The surface covered by this minibinder belonged to a bacterial nitroreductase family protein. It spanned helices, strands and loops, with charged side chains lying among hydrophobic ones.

Target sequence: MEFNEILVNRRAIREYEDRDVPFSIIEDILQDACFAPTARNLQPCRFIIIRDRSFMKRISDECKKNLLADIINDPADPLREYESRFCDPQYNIFHNAPCVVYIVGSMGASLIDVDGALTAAYIMFSATARKLGTCWIGLGTHIRDQRIIDDMGIPKDYRIIAPITIGYPLEIPLAAERHDPVIVKIIQ

Starting binder: MDDDDDEDLSDEEVAELFEDYADEFAEEQGVEDMDDLVSSQVQAFMRELERVVKPRNPDLYARFKVLLAKRYPRAFEKFQRVYFLFME

Modelled complex:
Amino acid sequence: MEFNEILVNRRAIREYEDRDVPFSIIEDILQDACFAPTARNLQPCRFIIIRDRSFMKRISDECKKNLLADIINDPADPLREYESRFCDPQYNIFHNAPCVVYIVGSMGASLIDVDGALTAAYIMFSATARKLGTCWIGLGTHIRDQRIIDDMGIPKDYRIIAPITIGYPLEIPLAAERHDPVIVKIIQ
Amino acid sequence: MDDDDDEDLSDEEVAELFEDYADEFAEEQGVEDMDDLVSSQVQAFMRELERVVKPRNPDLYARFKVLLAKRYPRAFEKFQRVYFLFME
């Protein structure tokens, strides 16, 4: 797939086929993600690959519980409009994807959010080039149960940067509307 | 305020300053500590630090973010959840 095709065809995929992605393809995608620029070329991101659907359900249930607890005490929380999803036992935050990759990084790395976001973008483009779908699952950061954190293998003093689902798309949404770039000034 | 511009503070001095801000804000909101804040309150706290501290000392602001993550993980989680939920 040509690079411009990857740019325009990448979507947030929220419906996946019930079909596993071969592990070698996940490894190839993460190898491609190593080309993302990182501060001083340190490559500070670490990856947790989860292909166990019951473990993804444990994480989803934990995140939903914690989100509900937060929403109940905050009338201004924008997530209140999604409360019914979090109460729904059939709702899975990973959209039933066969795989989620957690990008994690040291709390002490001051640029880890920038490096992690660039790395996540390379994962998404690499998957799209292979006709796979991805979605950044912001809800997947809401883990408070230490047993789940330990079972995920998150290193001490590390935090979650981005959970990214990877799978074969069942439904590909239409492109979101995008405006032209807003150029504030040209200095020539 | 002192002549101190908060530059070249030790890790311990930065941590004490952060806790002073955090304790004052938590008391103002009527909670015991920052992890008891709701999402909108955490956003307000961090916006105020961004407004006051970041323009004069962006390194200090970055160190405060690290301390929020280390000391108040539930507050930090709420701070991080700006618009990432439904990225298109």

Structures and outcomes were computed rather than measured, with each effect judged by comparing modelled interfaces. Every candidate changed binder residues in the parent, the best design up to that point. The first parent was the starting binder, which could not be placed reliably on the target.

## Candidate 1

Phe76Ala and Glu77Val, in the binder's helix 5, decreased predicted affinity. They removed an aromatic ring and a charge, but with neither design reliably docked, no contact could explain the loss.

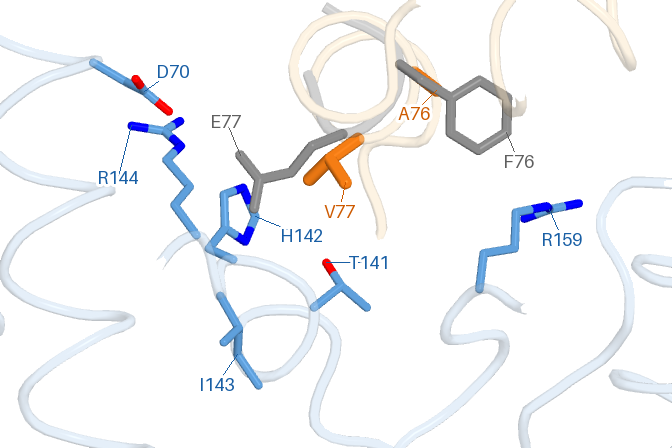
Glu77Val and Phe76Ala near target His142, Arg144 and Arg159, with old side chains gray, new ones orange and target residues blue. Only one of the repeated predictions is pictured each time, with dashes for its possible hydrogen bonds; the text follows the consensus of the predictions, so the two can differ.

## Candidate 2

With Val38Ala in a loop and Glu77Arg and Arg81Thr in helix 5, predicted affinity fell. The binder's position remained uncertain, leaving the cause unknown.

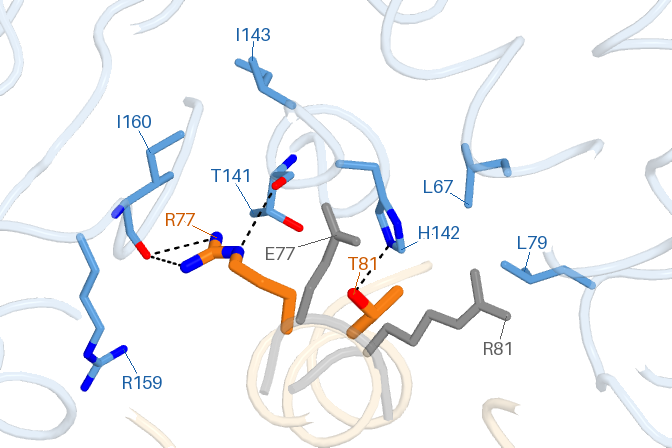
Arg81Thr and Glu77Arg near target Leu79, His142 and Arg159.

## Candidate 3

Phe86Trp and Met87Phe, in the binder's tail, left predicted affinity about level. Trp86 packed against and hydrogen-bonded to target Tyr82, and Phe87 made a backbone hydrogen bond to target Arg14. These contacts brought no clear advantage, so the parent stayed.

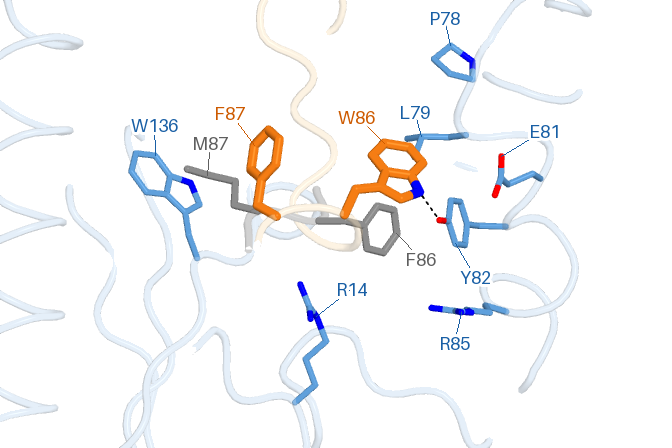
Phe86Trp and Met87Phe near target Arg14, Tyr82 and Trp136.

## Candidate 4

Ser40Asn in helix 3, with Phe76Gln and Arg81Phe in helix 5, lowered predicted affinity. Again there was no dependable placement to interpret.

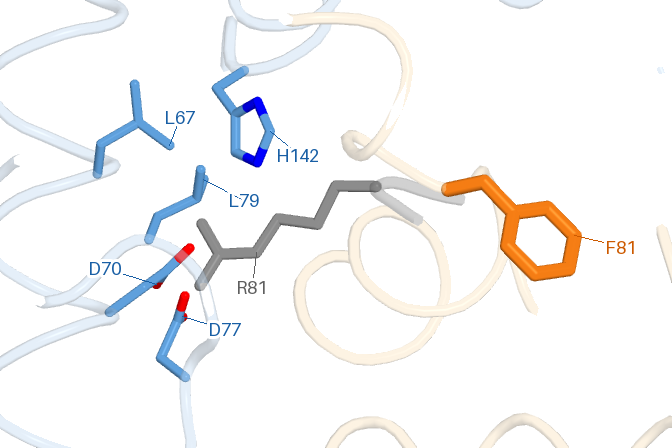
Arg81Phe near target Asp70, Asp77 and His142.

## Candidate 5

Glu77Gln and the tail change Phe84Trp increased predicted affinity, giving a new parent. The previously unplaced binder now docked, with Gln77 lying against target His142 and Arg144 and hydrogen-bonding to Arg144 and the Ile143 backbone. Trp84 only grazed target Leu79 and Gly138.

Unlike glutamate, glutamine can donate hydrogen bonds as well as accept them. That may have suited this stretch, though neither change was tested alone.

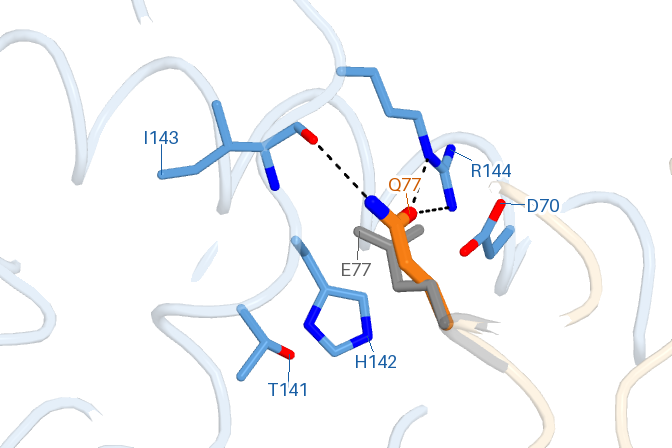
Glu77Gln near target Thr141, His142, Ile143 and Arg144.

## Candidate 6

Predicted affinity decreased with Val38Asp and Phe76Trp. In the parent, Val38 had rested on target Asp74 and Phe76 on target Arg159; now the docking became unreliable. Placing one acid beside another, or enlarging the ring, could have been responsible.

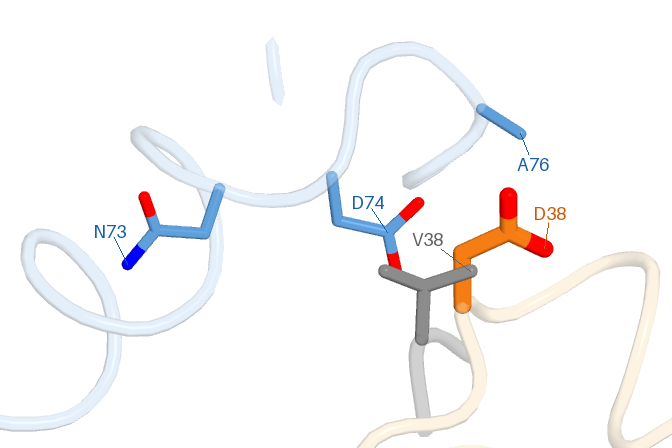
Val38Asp near target Asn73, Asp74 and Ala76.

## Candidate 7

Gln77Tyr and Glu88Tyr cut predicted affinity sharply. The binder lost its defined placement, including Gln77's hydrogen bonds and Glu88's salt bridge to target Arg14. A bulky ring at 77 plausibly could not reproduce the amide's bonding, although the two effects were not separated.

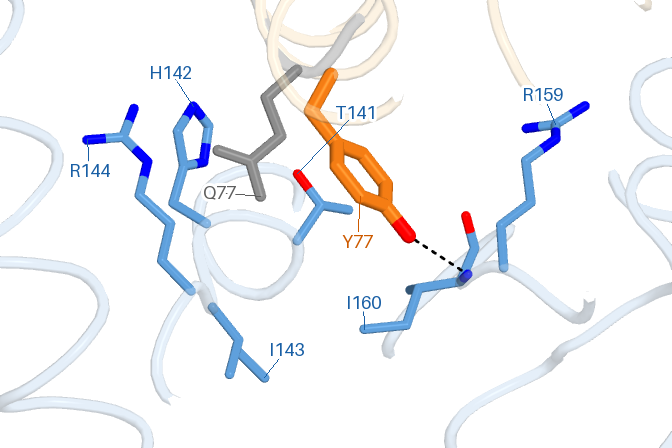
Gln77Tyr near target His142, Ile143 and Arg144.

## Candidate 8

Ala69Val in helix 4 and Arg74Asp in helix 5 caused a large decrease in predicted affinity. Ala69 had packed on target Met107, and Arg74 on target Arg144, but no reliable arrangement survived. Branching at 69 may have crowded the interface, or aspartate may have been too short to replace arginine.

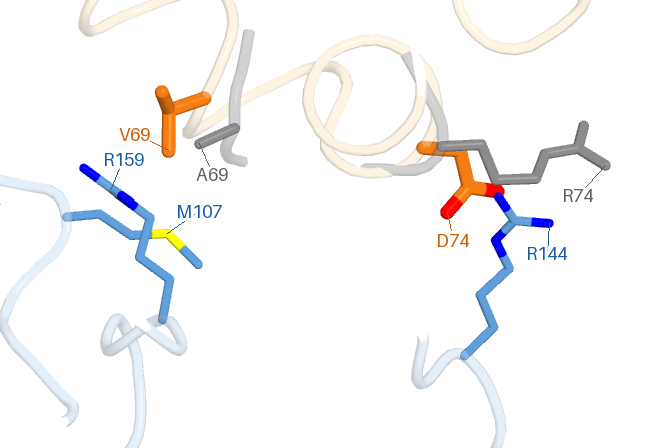
Ala69Val and Arg74Asp near target Met107, Arg144 and Arg159.

## Candidate 9

Trp84Tyr, Met87Phe and Glu88Ile made little difference to predicted affinity and were set aside. Tyr84 reached target Trp136, while Phe87 kept methionine's contact there and added a backbone bond to Arg14. Ile88 traded the salt bridge for packing on target Ala176, retaining the backbone bond to Arg10. Binder Arg81 lost its hydrogen bond to target His142, so gains and losses may have cancelled.

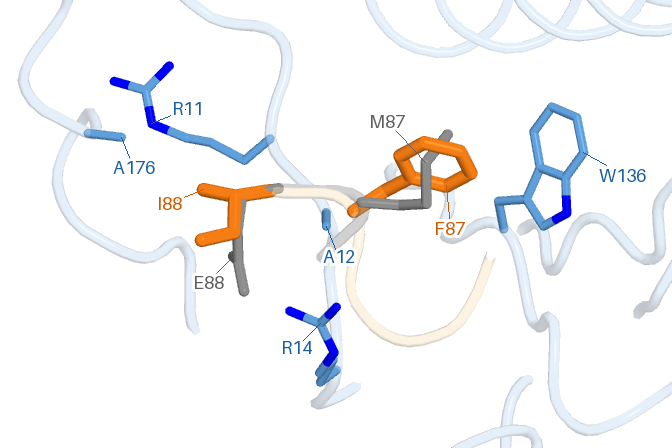
Glu88Ile and Met87Phe near target Arg14, Trp136 and Ala176.

## Candidate 10

Under Lys70Gly in helix 4 and Gln77Asn, predicted affinity dropped steeply. Lys70 had packed on target Met107 and formed a salt bridge with Asp157; afterwards the binder had no trustworthy position. Glycine removes that side chain and tends to loosen helices, while asparagine may have fallen short of glutamine's partners.

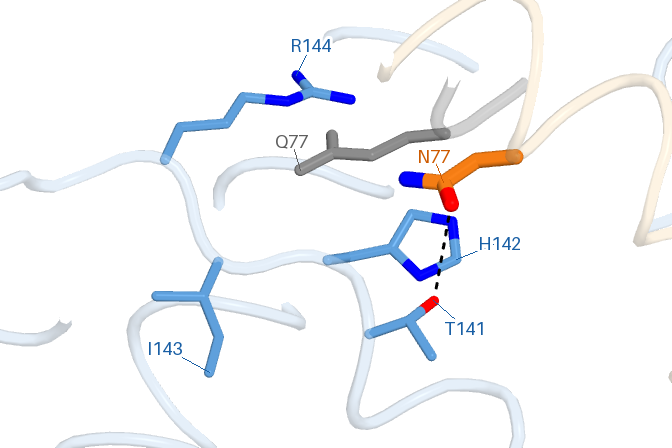
Gln77Asn near target Thr141, His142, Ile143 and Arg144.

## Candidate 11

Val66Asn in helix 4 and Glu88Tyr raised predicted affinity, and both were carried forward. Valine had simply packed on target Met107. Asn66 kept that contact and hydrogen-bonded to Arg159 and the backbones of Met107 and Ala109, suggesting that this loop favored a polar partner. Nearby, binder Asp59 and Ala62 engaged target Ser110.

Tyr88 gave up the salt bridge but packed on target Ala176, and made backbone bonds to Arg10 and Arg178. Its presence here pointed to Gln77Tyr as the likelier problem in candidate 7.

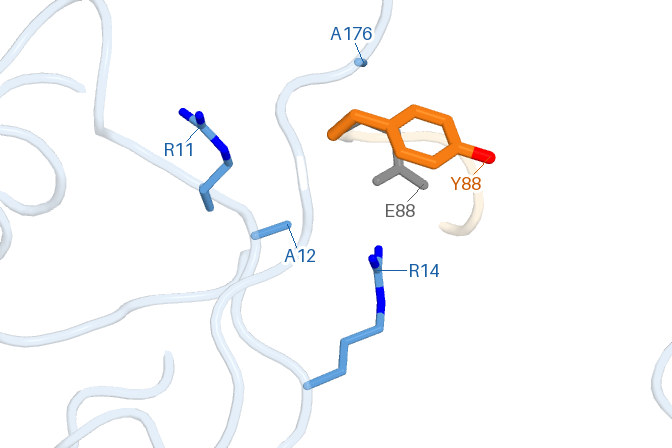
Glu88Tyr near target Arg11, Ala12, Arg14 and Ala176.

## Candidate 12

Ala62Asn in helix 4 and Val82Phe in helix 5 brought an increase in predicted affinity and entered the parent. Asn62 preserved alanine's packing on target Ser110 and added a hydrogen bond to its backbone. Phe82 brushed target Pro78, where valine had made no lasting contact. The new bond offered a plausible, though unisolated, explanation.

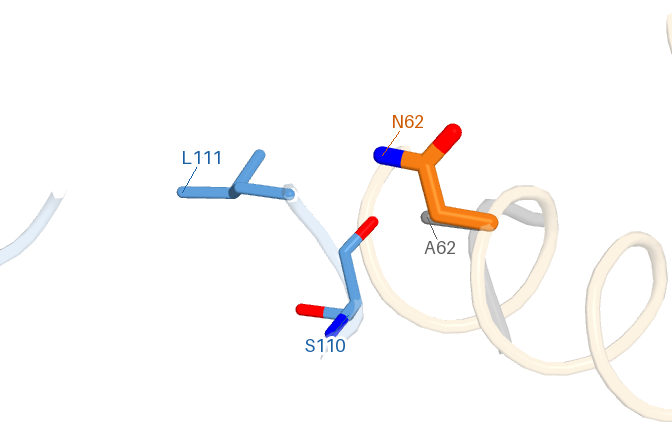
Ala62Asn near target Ser110 and Leu111.

## Candidate 13

Predicted affinity held roughly steady with Arg81Lys and Trp84Tyr, so the parent stood. Lys81 maintained arginine's salt bridges to target Asp70 and Asp77, but not its hydrogen bond to His142. Tyr84 lay on target Trp136 as tryptophan had. Retaining the charge and an aromatic ring apparently sufficed.

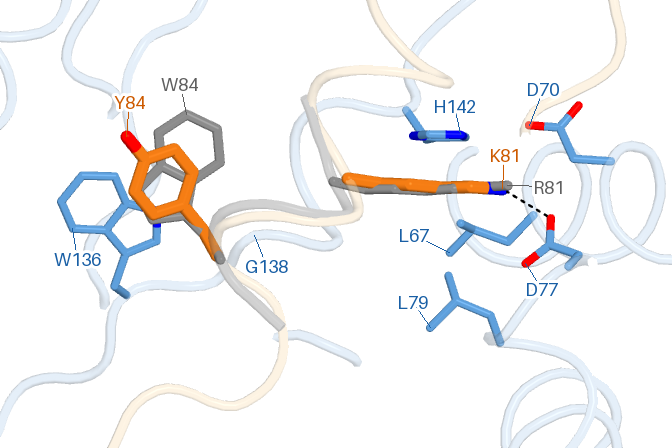
Arg81Lys and Trp84Tyr near target Asp70, Asp77, Trp136 and His142.

## Candidate 14

Asp59Val and Ala69Thr, both in helix 4, greatly decreased predicted affinity. Val59 could not replace aspartate's hydrogen bond to target Ser110. Thr69 pressed more closely than alanine on target Met107 and Arg159, while binder Asn66 lost its bond to the Ala109 backbone. As in candidate 8, a branched residue at 69 may have displaced the helix.

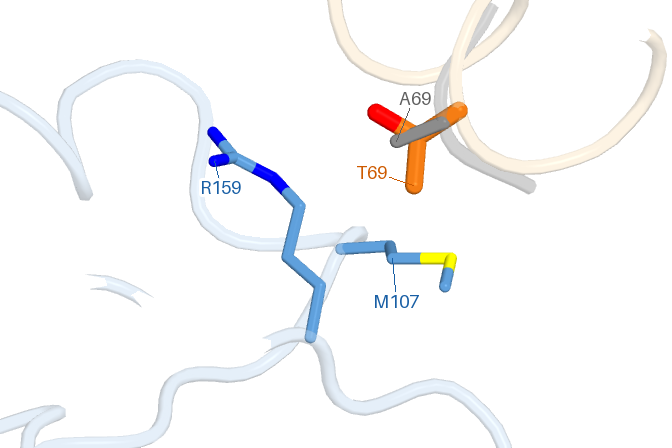
Ala69Thr near target Met107 and Arg159.

## Candidate 15

Ser40Ala, Asn66Ile and the tail change Leu85Phe sent predicted affinity far down. Position 40 lost its backbone bond to target Asp74. Ile66 packed on target Met107 and Gly108 without asparagine's hydrogen bonds, and binder Asp59 and Asn62 lost theirs to Ser110. Phe85 extended leucine's packing from target Leu79 to Pro78, but that apparently could not offset the broken polar network.

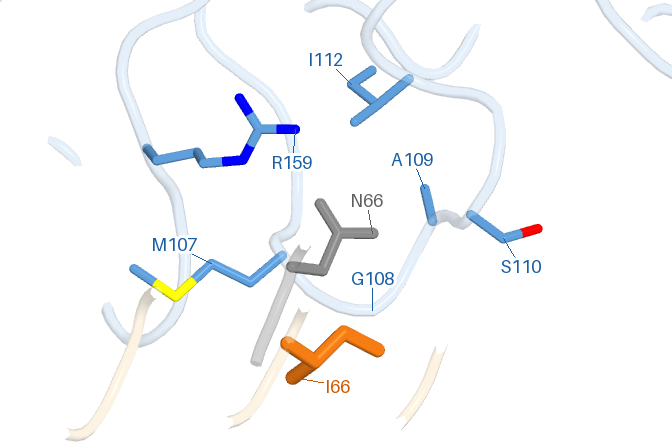
Asn66Ile near target Met107, Gly108, Ala109 and Arg159.

## Candidate 16

Ser39Ala in helix 3, Arg81Lys and Tyr88Ile increased predicted affinity, making this the parent. Position 39 exchanged a backbone bond to target Asp74 for packing on Pro78. Lys81 kept both salt bridges and also packed on target Asp70 and Pro78. Ile88 retained the backbone bond to target Arg10, and binder Gln80 switched its hydrogen bond from the Ile160 backbone to Thr141. A closer fit around Pro78 may have helped, but no single change could be credited.

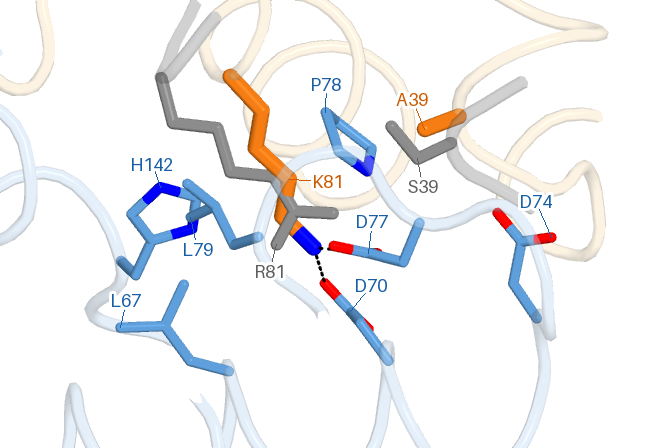
Arg81Lys and Ser39Ala near target Asp70, Asp74, Asp77 and Pro78.

## Candidate 17

With Lys65Glu in helix 4 and Lys81Thr, predicted affinity decreased heavily. Glu65 replaced a salt bridge to target Asp113 with a pairing of like charges. Thr81 hydrogen-bonded to target Thr141 and His142 but lost the bridges to Asp70 and Asp77. Both changes removed positive charge facing acids, which probably outweighed the new bonds.

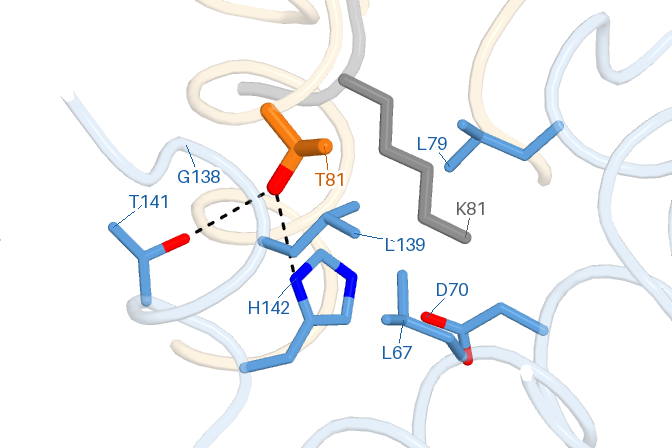
Lys81Thr near target Asp70, Leu79, Thr141 and His142.

## What the target favored

Candidate 16 was the best overall, with a confidently modelled interface and far higher predicted affinity than the start.

Final binder: MDDDDDEDLSDEEVAELFEDYADEFAEEQGVEDMDDLVASQVQAFMRELERVVKPRNPDLYNRFKNLLAKRYPRAFQKFQKFYWLFMI

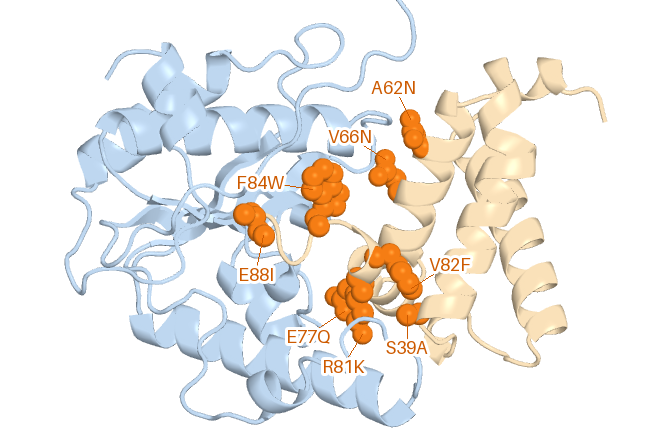
The final complex, with the target pale blue, the binder pale orange and side chains differing from the start as orange spheres.

The predictions favored amides where the binder met exposed target backbone: Gln77 along Thr141 to Arg144, Asn66 at Met107 and Ala109, and Asn62 at Ser110, supported by Asp59. They also favored positive binder side chains opposite target acids, with Lys65 facing Asp113, Lys70 facing Asp157, and lysine or arginine at 81 facing Asp70 and Asp77.

Hydrophobic packing came from binder Ala39 and Phe82 on target Pro78, Leu85 and Phe86 on Leu79 and Leu139, and Trp84 and Met87 on Trp136. The tail was comparatively tolerant, accepting either tryptophan or tyrosine at 84 and quite different side chains at 88, whose recurring bond came from the backbone.

Because changes always came in groups, the warnings remained inferences. The predictions argued against replacing Gln77, putting hydrophobic residues at 59 or 66, branching at 69, removing the positive charges, and placing acids opposite the target's aspartates.